# Fitting a nanobody to an anticodon-binding domain

A site that mixes carboxylates with exposed nonpolar groups poses a chemical problem: a binder must cover the greasy surface without stripping water from charges it cannot pair. Here that site belonged to an anticodon-binding domain-containing protein from Actinomycetota. All structures and binding effects described were computed, and none was measured.

Target sequence: MVYLFCHNLLPYVIEPAAGLTRSLMAFMVDAYTEDEAPNAKAGVDKRTVLKLDPRLSPVKVAGLPLSRNSDLSPKARDLAAQLRQWWNVDFDDAQAIGKRYRRQDEIGTPFCVTVDFDSPDDNAVTVRERDTMAQERVSIDKVKEYLGGKLLGC

Starting nanobody: QVQLQESGGGLVQPGGSLRLSCAASGFTISKHSMYWVRQAPEKGLEWVSTITSKRGLTYYADSVKGRFTVSRDNAKNTLYLQMNSLKPEDAAQYYCAKYVYGYYDGDLAYRGQGTQVTVSS

Predicted starting complex, target first:
């Protein structure tokens, strides 16, 4: 699959291992995007995002508390640990949440799951999709199923 | 159009009290988690308190627990922060906010212009 979708920028006589490395670089160059994304104040932000096929993303999901504190960070860490049974999952409670989304977009993480203060009340979290920045409120009981449908074959 | 307007700040002596108000328009505050945050000079925004949308559960930063109380009046669409036993380190510009997250700038996308709290001996 990966070899079949490479753009041939430079033809070579190549060993299979060297061909795989060049194919990976071609996918990274193709995924690398500098664009403008809407921001929360009806304006735009410049962003750098790796729009990798989720099958190629090193981290599949990031578990994030809305803010670092004793009420949210443990819950987000526990959720990340639960999801880690199925995928490579990052946990990040450093700095403002907007900067955490930026870091995840820059490394190509396709989904972020955010635990906020409403999560204990509605037993739900917010799932953010990398490319569109679309968000959906998903029951904690159904997060694995929801992400499984989005990350099929990963 | 979403608008938030903070008021009630001022100068107070250490140990004193202030009550901050946040009038909201363009949305119903009881349908959203509402936040108080503050910013001291040369510092980033610091989360202070939250009241949740459904049950109105309250949460506080460790630095203010036991001294501050967040509340809301749904009929007036207004958020309050009662601040007791004020300390010099509480001096800051205080904002109420509605979170919109998922954006790089969206941690606190809707907030007012803030109200200044000064604590001096």
């Amino acid at each position: 699959m990966v070899y079949l979708f490479c753009h041939n920028l430079l033809p070579y006589v190549i060993e299979p291992a060297a061909g795989l490395t060049r194919s990976l670089m071609a996918f990274m160059v193709d995924a690398y995007t500098e664009d403008e994304a809407p921001n929360a104040k009806a304006g735009v932000d410049k962003r750098t995002v790796l729009k990798l096929d989720p099958r190629l993303s090193p981290v599949k999901v990031a578990g994030l508390p809305l803010s670092r504190n004793s009420d949210l960070s443990p819950k987000a860490r526990d959720l990340a640990a639960q999801l880690r049974q199925w995928w490579n999952v990052d946990f990040d409670d450093a700095q403002a949440i907007g900067k955490r989304y930026r870091r995840q977009d820059e490394i190509g993480t396709p989904f972020c799951v955010t635990v906020d203060f409403d999560s204990p009340d509605d037993n739900a979290v917010t799932v953010r999709e990398r490319d569109t920045m679309a968000q959906e409120r998903v029951s904690i009981d159904k997060v694995k199923e929801y992400l499984g449908g989005k990350l099929l074959g990963c | 159009q979403v608008q938030l307007q903070e008021s009630g700040g001022g100068l107070v002596q250490p140990g004193g009290s202030l009550r901050l108000s946040c009038a909201a328009s363009g949305f119903t505050i009881s349908k959203h988690s509402m936040y108080w945050v503050r910013q001291a000079p040369e510092k980033g925004l610091e989360w202070v308190s939250t009241i949740t949308s459904k049950r109105g559960l309250t949460y506080y930063a460790d630095s203010v627990k036991g001294r501050f109380t967040v509340s809301r009046d749904n009929a007036k669409n207004t958020l309050y922060l009662q601040m007791n036993s004020l300390k010099p380190e509480d001096a800051a510009q205080y904002y109420c906010a509605k979170y919109v997250y998922g954006y790089y700038d969206g941690d606190l996308a809707y907030r007012g212009q803030g109200t200044q709290v000064t604590v001096s001996s």

Residues were numbered sequentially along each chain, not by an antibody scheme. Each mutant was made from, and compared with, the best design so far, called the working design.

## CDR2 and the acidic patch

The first change, p.Arg55Tyr, replaced a CDR2 arginine that lay against target Asp121 and formed a salt bridge with it. The thing to know about this change was that it left predicted binding about the same, and it was not kept. Tyrosine still rested on Asp121, suggesting that the salt bridge had brought little net benefit.

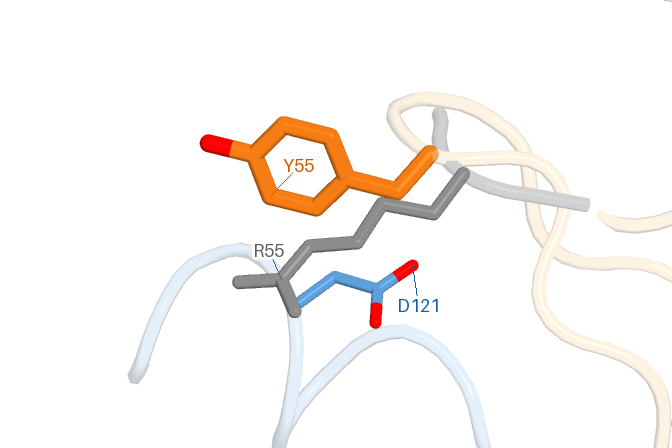
The p.Arg55Tyr change beside target Asp121, with the old side chain gray, the new one orange and the target blue. Here and below, any dashes link polar atoms that lie close in one sampled model; the discussion ignores those that don't recur across predictions.

Next, p.Arg55Gly removed the same salt-bridging side chain altogether. On introducing it, we saw tighter predicted binding, and the mutant became the working design. Glycine only grazed target Asp121, but binder Thr52 now packed there, the Gly56 backbone hydrogen-bonded to it, and binder Lys54 reached target Asp122. Although some packing was lost elsewhere, shedding a bulky side chain probably let the loop settle against the patch.

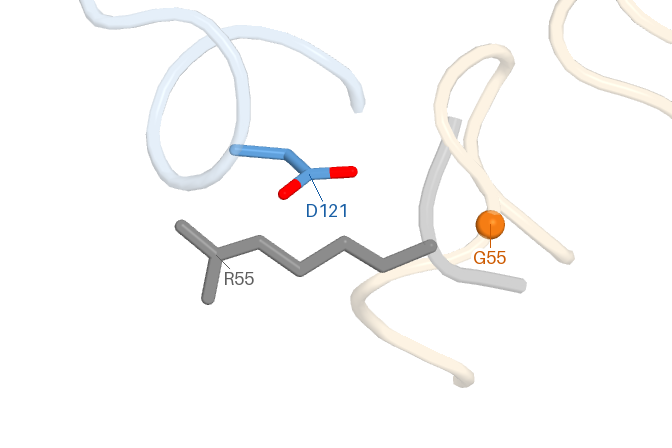
The p.Arg55Gly change beside target Asp121.

## The middle of CDR3

One mutant combined p.Gly102Lys and p.Tyr104Ile. The glycine backbone had hydrogen-bonded to target Arg128, while the tyrosine lay against target Arg47, Tyr101, Arg102 and Asp105, hydrogen-bonding to the last. Against the target, this mutant was predicted to perform far worse than the working design. Lysine merely brushed target Gln135, and isoleucine found no lasting partner. Either crowding at the glycine or loss of the aromatic ring could have been responsible.

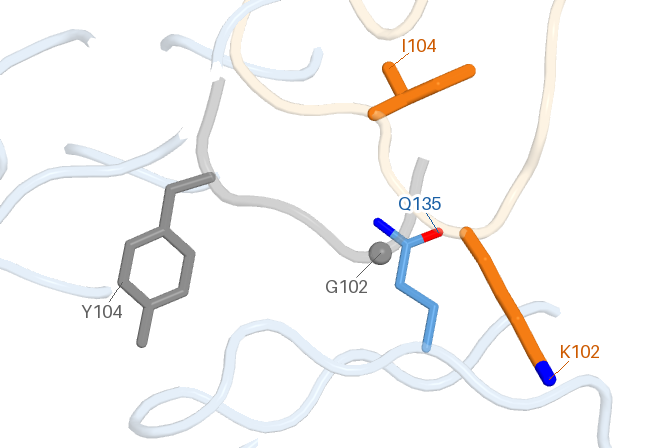
The p.Gly102Lys and p.Tyr104Ile changes with target Gln135, the old binder overlaid on the new pose.

Another pair was p.Tyr103Val with p.Asp107Ile. The tyrosine had covered target Pro38, Asn39, Ala40 and Met133, whereas the aspartate skimmed target Ala96 and Ile97. Here is what the pair did to the binder: it sharply lowered predicted affinity. Valine reached only Asn39 and Ala40, isoleucine met Ile97, and binder Tyr101 lost its packing against target Thr114 and its hydrogen bond to Thr126. Valine may have been too short, but the two effects could not be separated.

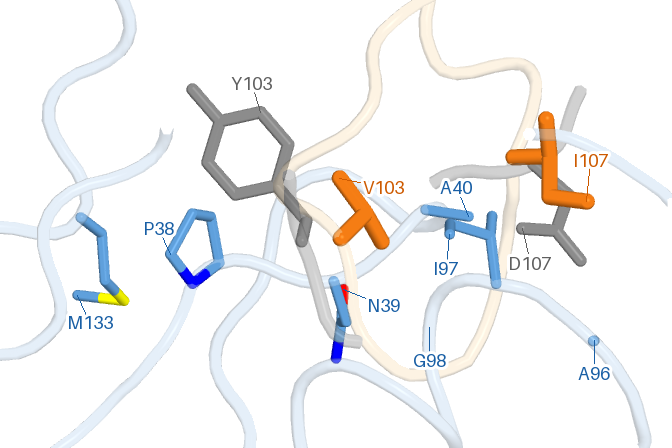
The p.Tyr103Val and p.Asp107Ile changes with target Pro38 to Ala40, Ala96 to Gly98, and Met133.

## Charged side chains in CDR2 and CDR3

The change p.Lys54Asp reversed the charge of a CDR2 residue touching target Asp121 and Asp122. With it swapped in, the nanobody ended up a weaker predicted binder. Aspartate made no steady contact, and binder Thr52 and Gly56 lost their hydrogen bonds to Asp121. Repulsion between carboxylates was the likely cause.

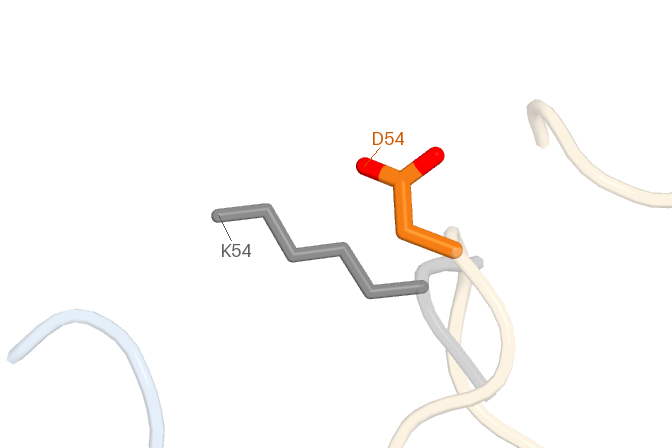
The p.Lys54Asp change, with the old binder overlaid on the new pose and no target residue near enough to draw.

In CDR3, p.Tyr103Arg replaced the ring spanning target Pro38 to Ala40 and Met133. The point to note was that it weakened the modelled interaction. Arginine kept Asn39 and Ala40 but missed Pro38 and Met133, nonpolar residues that probably offered little to a charged group.

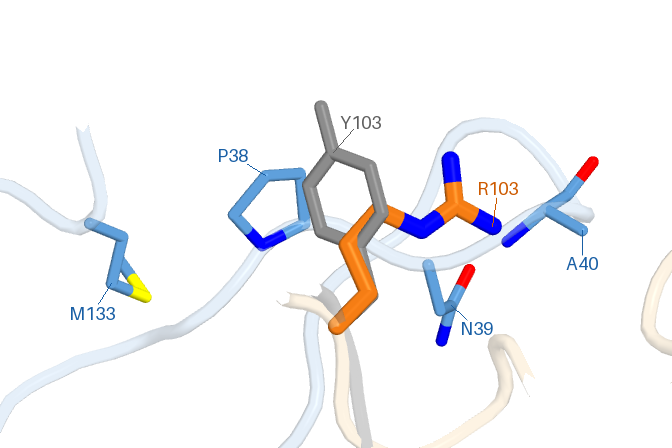
The p.Tyr103Arg change with target Pro38, Asn39, Ala40 and Met133.

## The rings facing target Ala40 and Phe117

The change p.Tyr110Trp enlarged a CDR3 ring that scarcely reached target Ala40. When we introduced it, predicted binding held steady, and tyrosine was retained. Tryptophan had no persistent contact, so its extra surface apparently went unused.

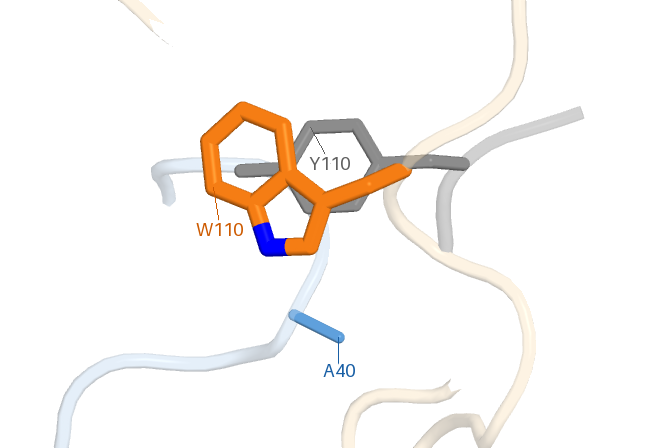
The p.Tyr110Trp change near target Ala40.

In CDR1, p.Tyr35Trp altered a residue resting on target Phe117. This mutant was predicted to perform on par with the working design and was not carried forward. Tryptophan touched target Leu66 as well as Phe117, but binder Ser33 lost its hydrogen bond to target Asp118. The gain and loss may have cancelled.

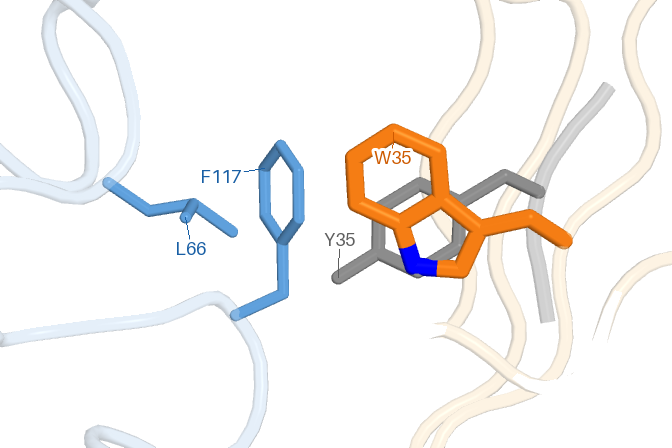
The p.Tyr35Trp change with target Leu66 and Phe117.

Together, p.Tyr35Ala and p.Tyr103Ile removed the ring on target Phe117 and the ring across target Pro38 to Ala40 and Met133. What they did was raise predicted affinity, and both entered the working design. Alanine lost touch with the target, but binder Thr52 and Tyr99 took up packing against Phe117. Isoleucine still covered Pro38 to Ala40, and the binder's Gly102 backbone gained a hydrogen bond to target Tyr101. Smaller side chains may have let the loops reseat, although this mutant alone could not assign the credit.

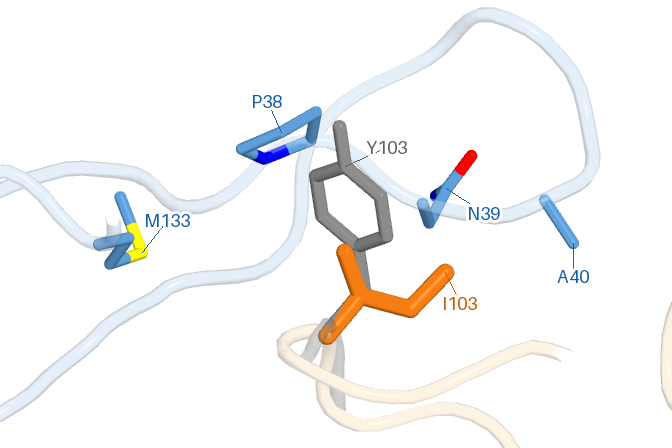
The p.Tyr103Ile change with target Pro38, Asn39, Ala40 and Met133.

At the base of CDR3, p.Tyr99Arg replaced a ring that now lay on target Leu66 and Phe117. Swapping it in left a far weaker binder in the prediction. Arginine touched the same residues, but binder Ser33 lost its bond to target Asp118, and binder Tyr101 lost its packing against target Tyr101 and Thr114. Holding a charge against nonpolar surface was probably costly.

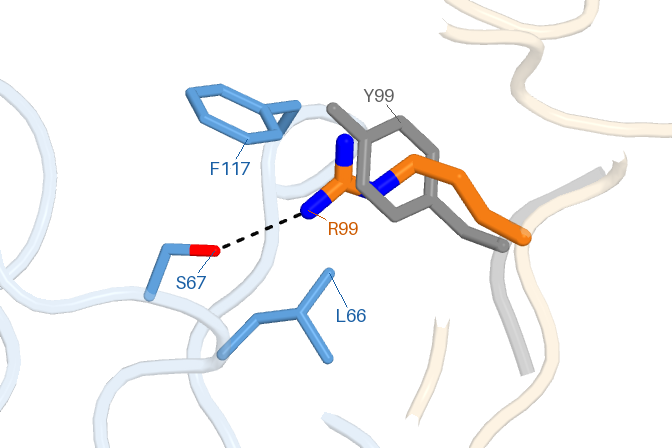
The p.Tyr99Arg change with target Leu66, Ser67 and Phe117.

## CDR2 and CDR3 at the flanks of the site

The change p.Leu57Arg replaced a CDR2 leucine in glancing contact with target Pro120 and Asp121. The thing to know here was that it strengthened the predicted interaction, so Arg57 joined the working design. It packed against both residues and formed salt bridges with target Asp71 and Asp121, while binder Tyr59 gained a hydrogen bond to Asp71. From this position, a long cation seemed well placed to pair with both carboxylates.

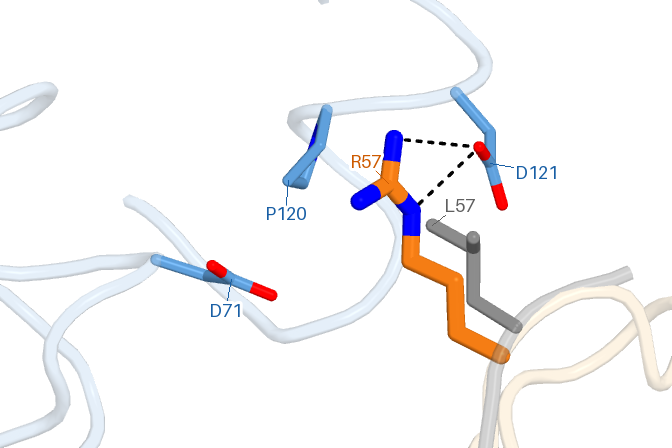
The p.Leu57Arg change with target Asp71, Pro120 and Asp121.

The reversion p.Ile103Tyr put a ring back where isoleucine covered target Pro38 to Ala40. On introducing it, we saw looser predicted binding, so isoleucine stayed. Tyrosine touched the same stretch without regaining Met133, and binder Tyr101 lost some packing and its hydrogen bond to target Thr126. This isolated a preference for isoleucine in this background, perhaps because the ring displaced the neighbouring part of CDR3.

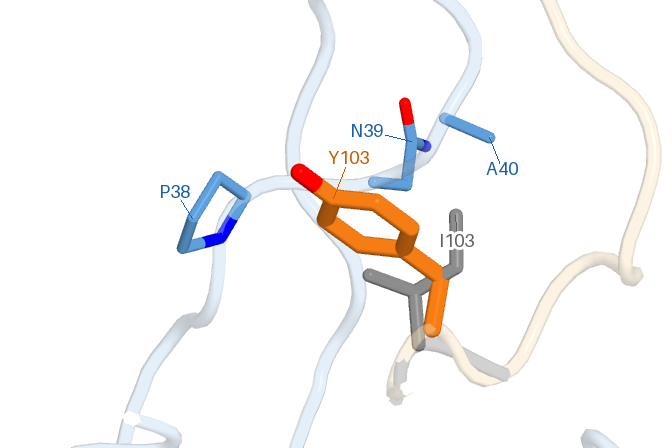
The p.Ile103Tyr change with target Pro38, Asn39 and Ala40.

The reversion p.Gly55Arg restored a side chain where glycine by then had no stable target contact. Against the target, it was computed to perform far worse than the working design. Arginine lay on target Asp121 without a salt bridge, binder Tyr59 lost its bond to target Asp71, and binder Tyr101 lost packing. Bulk again seemed unfavorable here, possibly compounded by competition with Arg57.

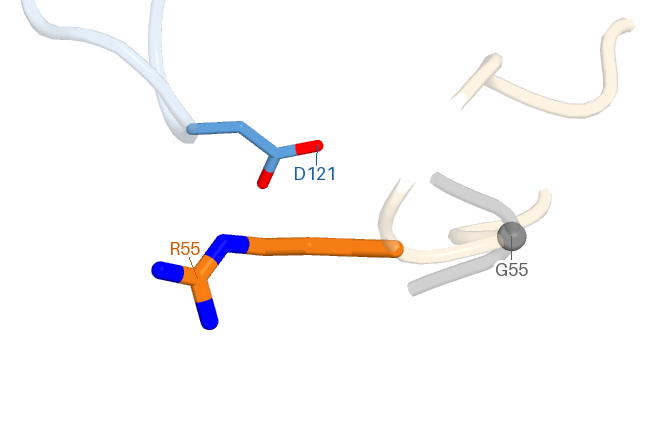
The p.Gly55Arg change beside target Asp121.

## CDR3 around target Asn39 and Ala40

One mutant paired p.Gly102Asp with p.Asp105Trp. The glycine backbone had bonded to target Tyr101 and Arg128. The aspartate had touched target Asn39 and Ala40 and hydrogen-bonded to the Ala40 backbone, though it sat near the like charge of target Asp45. Here is what the pair did: it greatly lowered predicted affinity. Binder Asp102 lost both backbone bonds and only brushed target Pro38 and Gln135. Tryptophan packed against target Asn39 and Arg102 and hydrogen-bonded to Asp45. The loop may have needed glycine, but that position was never changed alone.

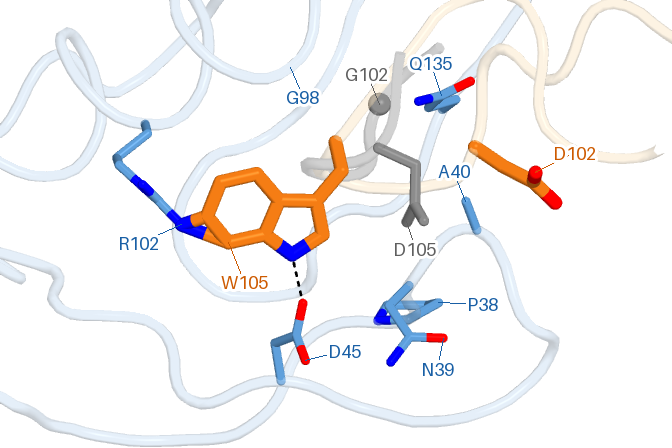
The p.Gly102Asp and p.Asp105Trp changes with target Pro38 to Ala40, Asp45, Gly98, Arg102 and Gln135.

The change p.Tyr110Ile replaced a ring that had come to rest on target Ala40. With isoleucine swapped in, the nanobody ended up a weaker predicted binder. The new side chain hardly reached Ala40, and binder Tyr101 again lost contacts, although binder Arg111 gained a bond to the Ala40 backbone. Since tryptophan had been tolerated without steady contact, an aromatic ring here may have supported the loop's shape.

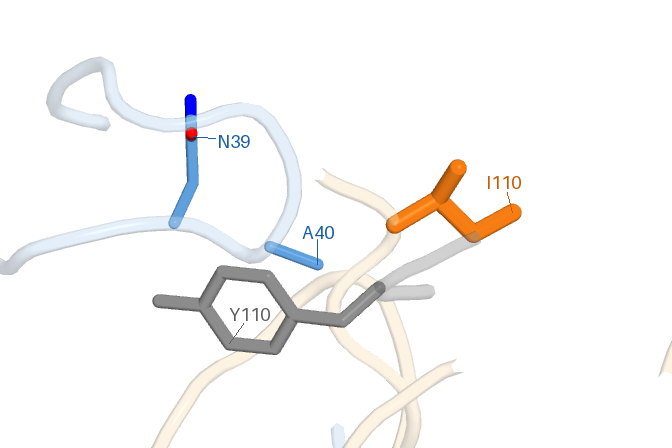
The p.Tyr110Ile change with target Asn39 and Ala40.

## The whole interface

The best design carried p.Tyr35Ala, p.Arg55Gly, p.Leu57Arg and p.Tyr103Ile. It was predicted to bind far better than the starting nanobody, with a confidently modelled interface.

Final nanobody: QVQLQESGGGLVQPGGSLRLSCAASGFTISKHSMAWVRQAPEKGLEWVSTITSKGGRTYYADSVKGRFTVSRDNAKNTLYLQMNSLKPEDAAQYYCAKYVYGIYDGDLAYRGQGTQVTVSS

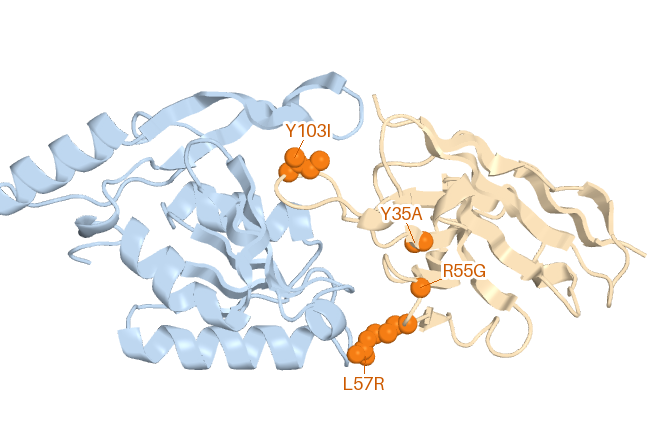
The final complex, with the target pale blue, the binder pale orange and side chains differing from the start as orange spheres.

In CDR2, the predictions favored arginine at binder position 57, pairing with target Asp71 and Asp121, and glycine at 55. In CDR3 they favored a ring at 99 over target Leu66 and Phe117, isoleucine at 103 along target Pro38 to Ala40, and an aromatic residue at 110. Position 35 appeared to tolerate both large and small side chains.

Other modelled anchors were never changed individually. Binder Ser33 and Ser53 offered hydrogen bonds to target Asp118, while Thr50, Thr52 and Tyr59 covered target Phe117. Binder Gly102 supplied backbone bonds, and binder Tyr101 and Tyr104 combined ring packing with hydrogen bonds to target Asp116 and Asp105, respectively.

The predictions argued against an acid at binder position 54, bulk at 55, arginine at 99 or 103 and, less certainly, any replacement of Gly102. They also counselled against disturbing binder Tyr101, whose contacts thinned in many of the poorer mutants.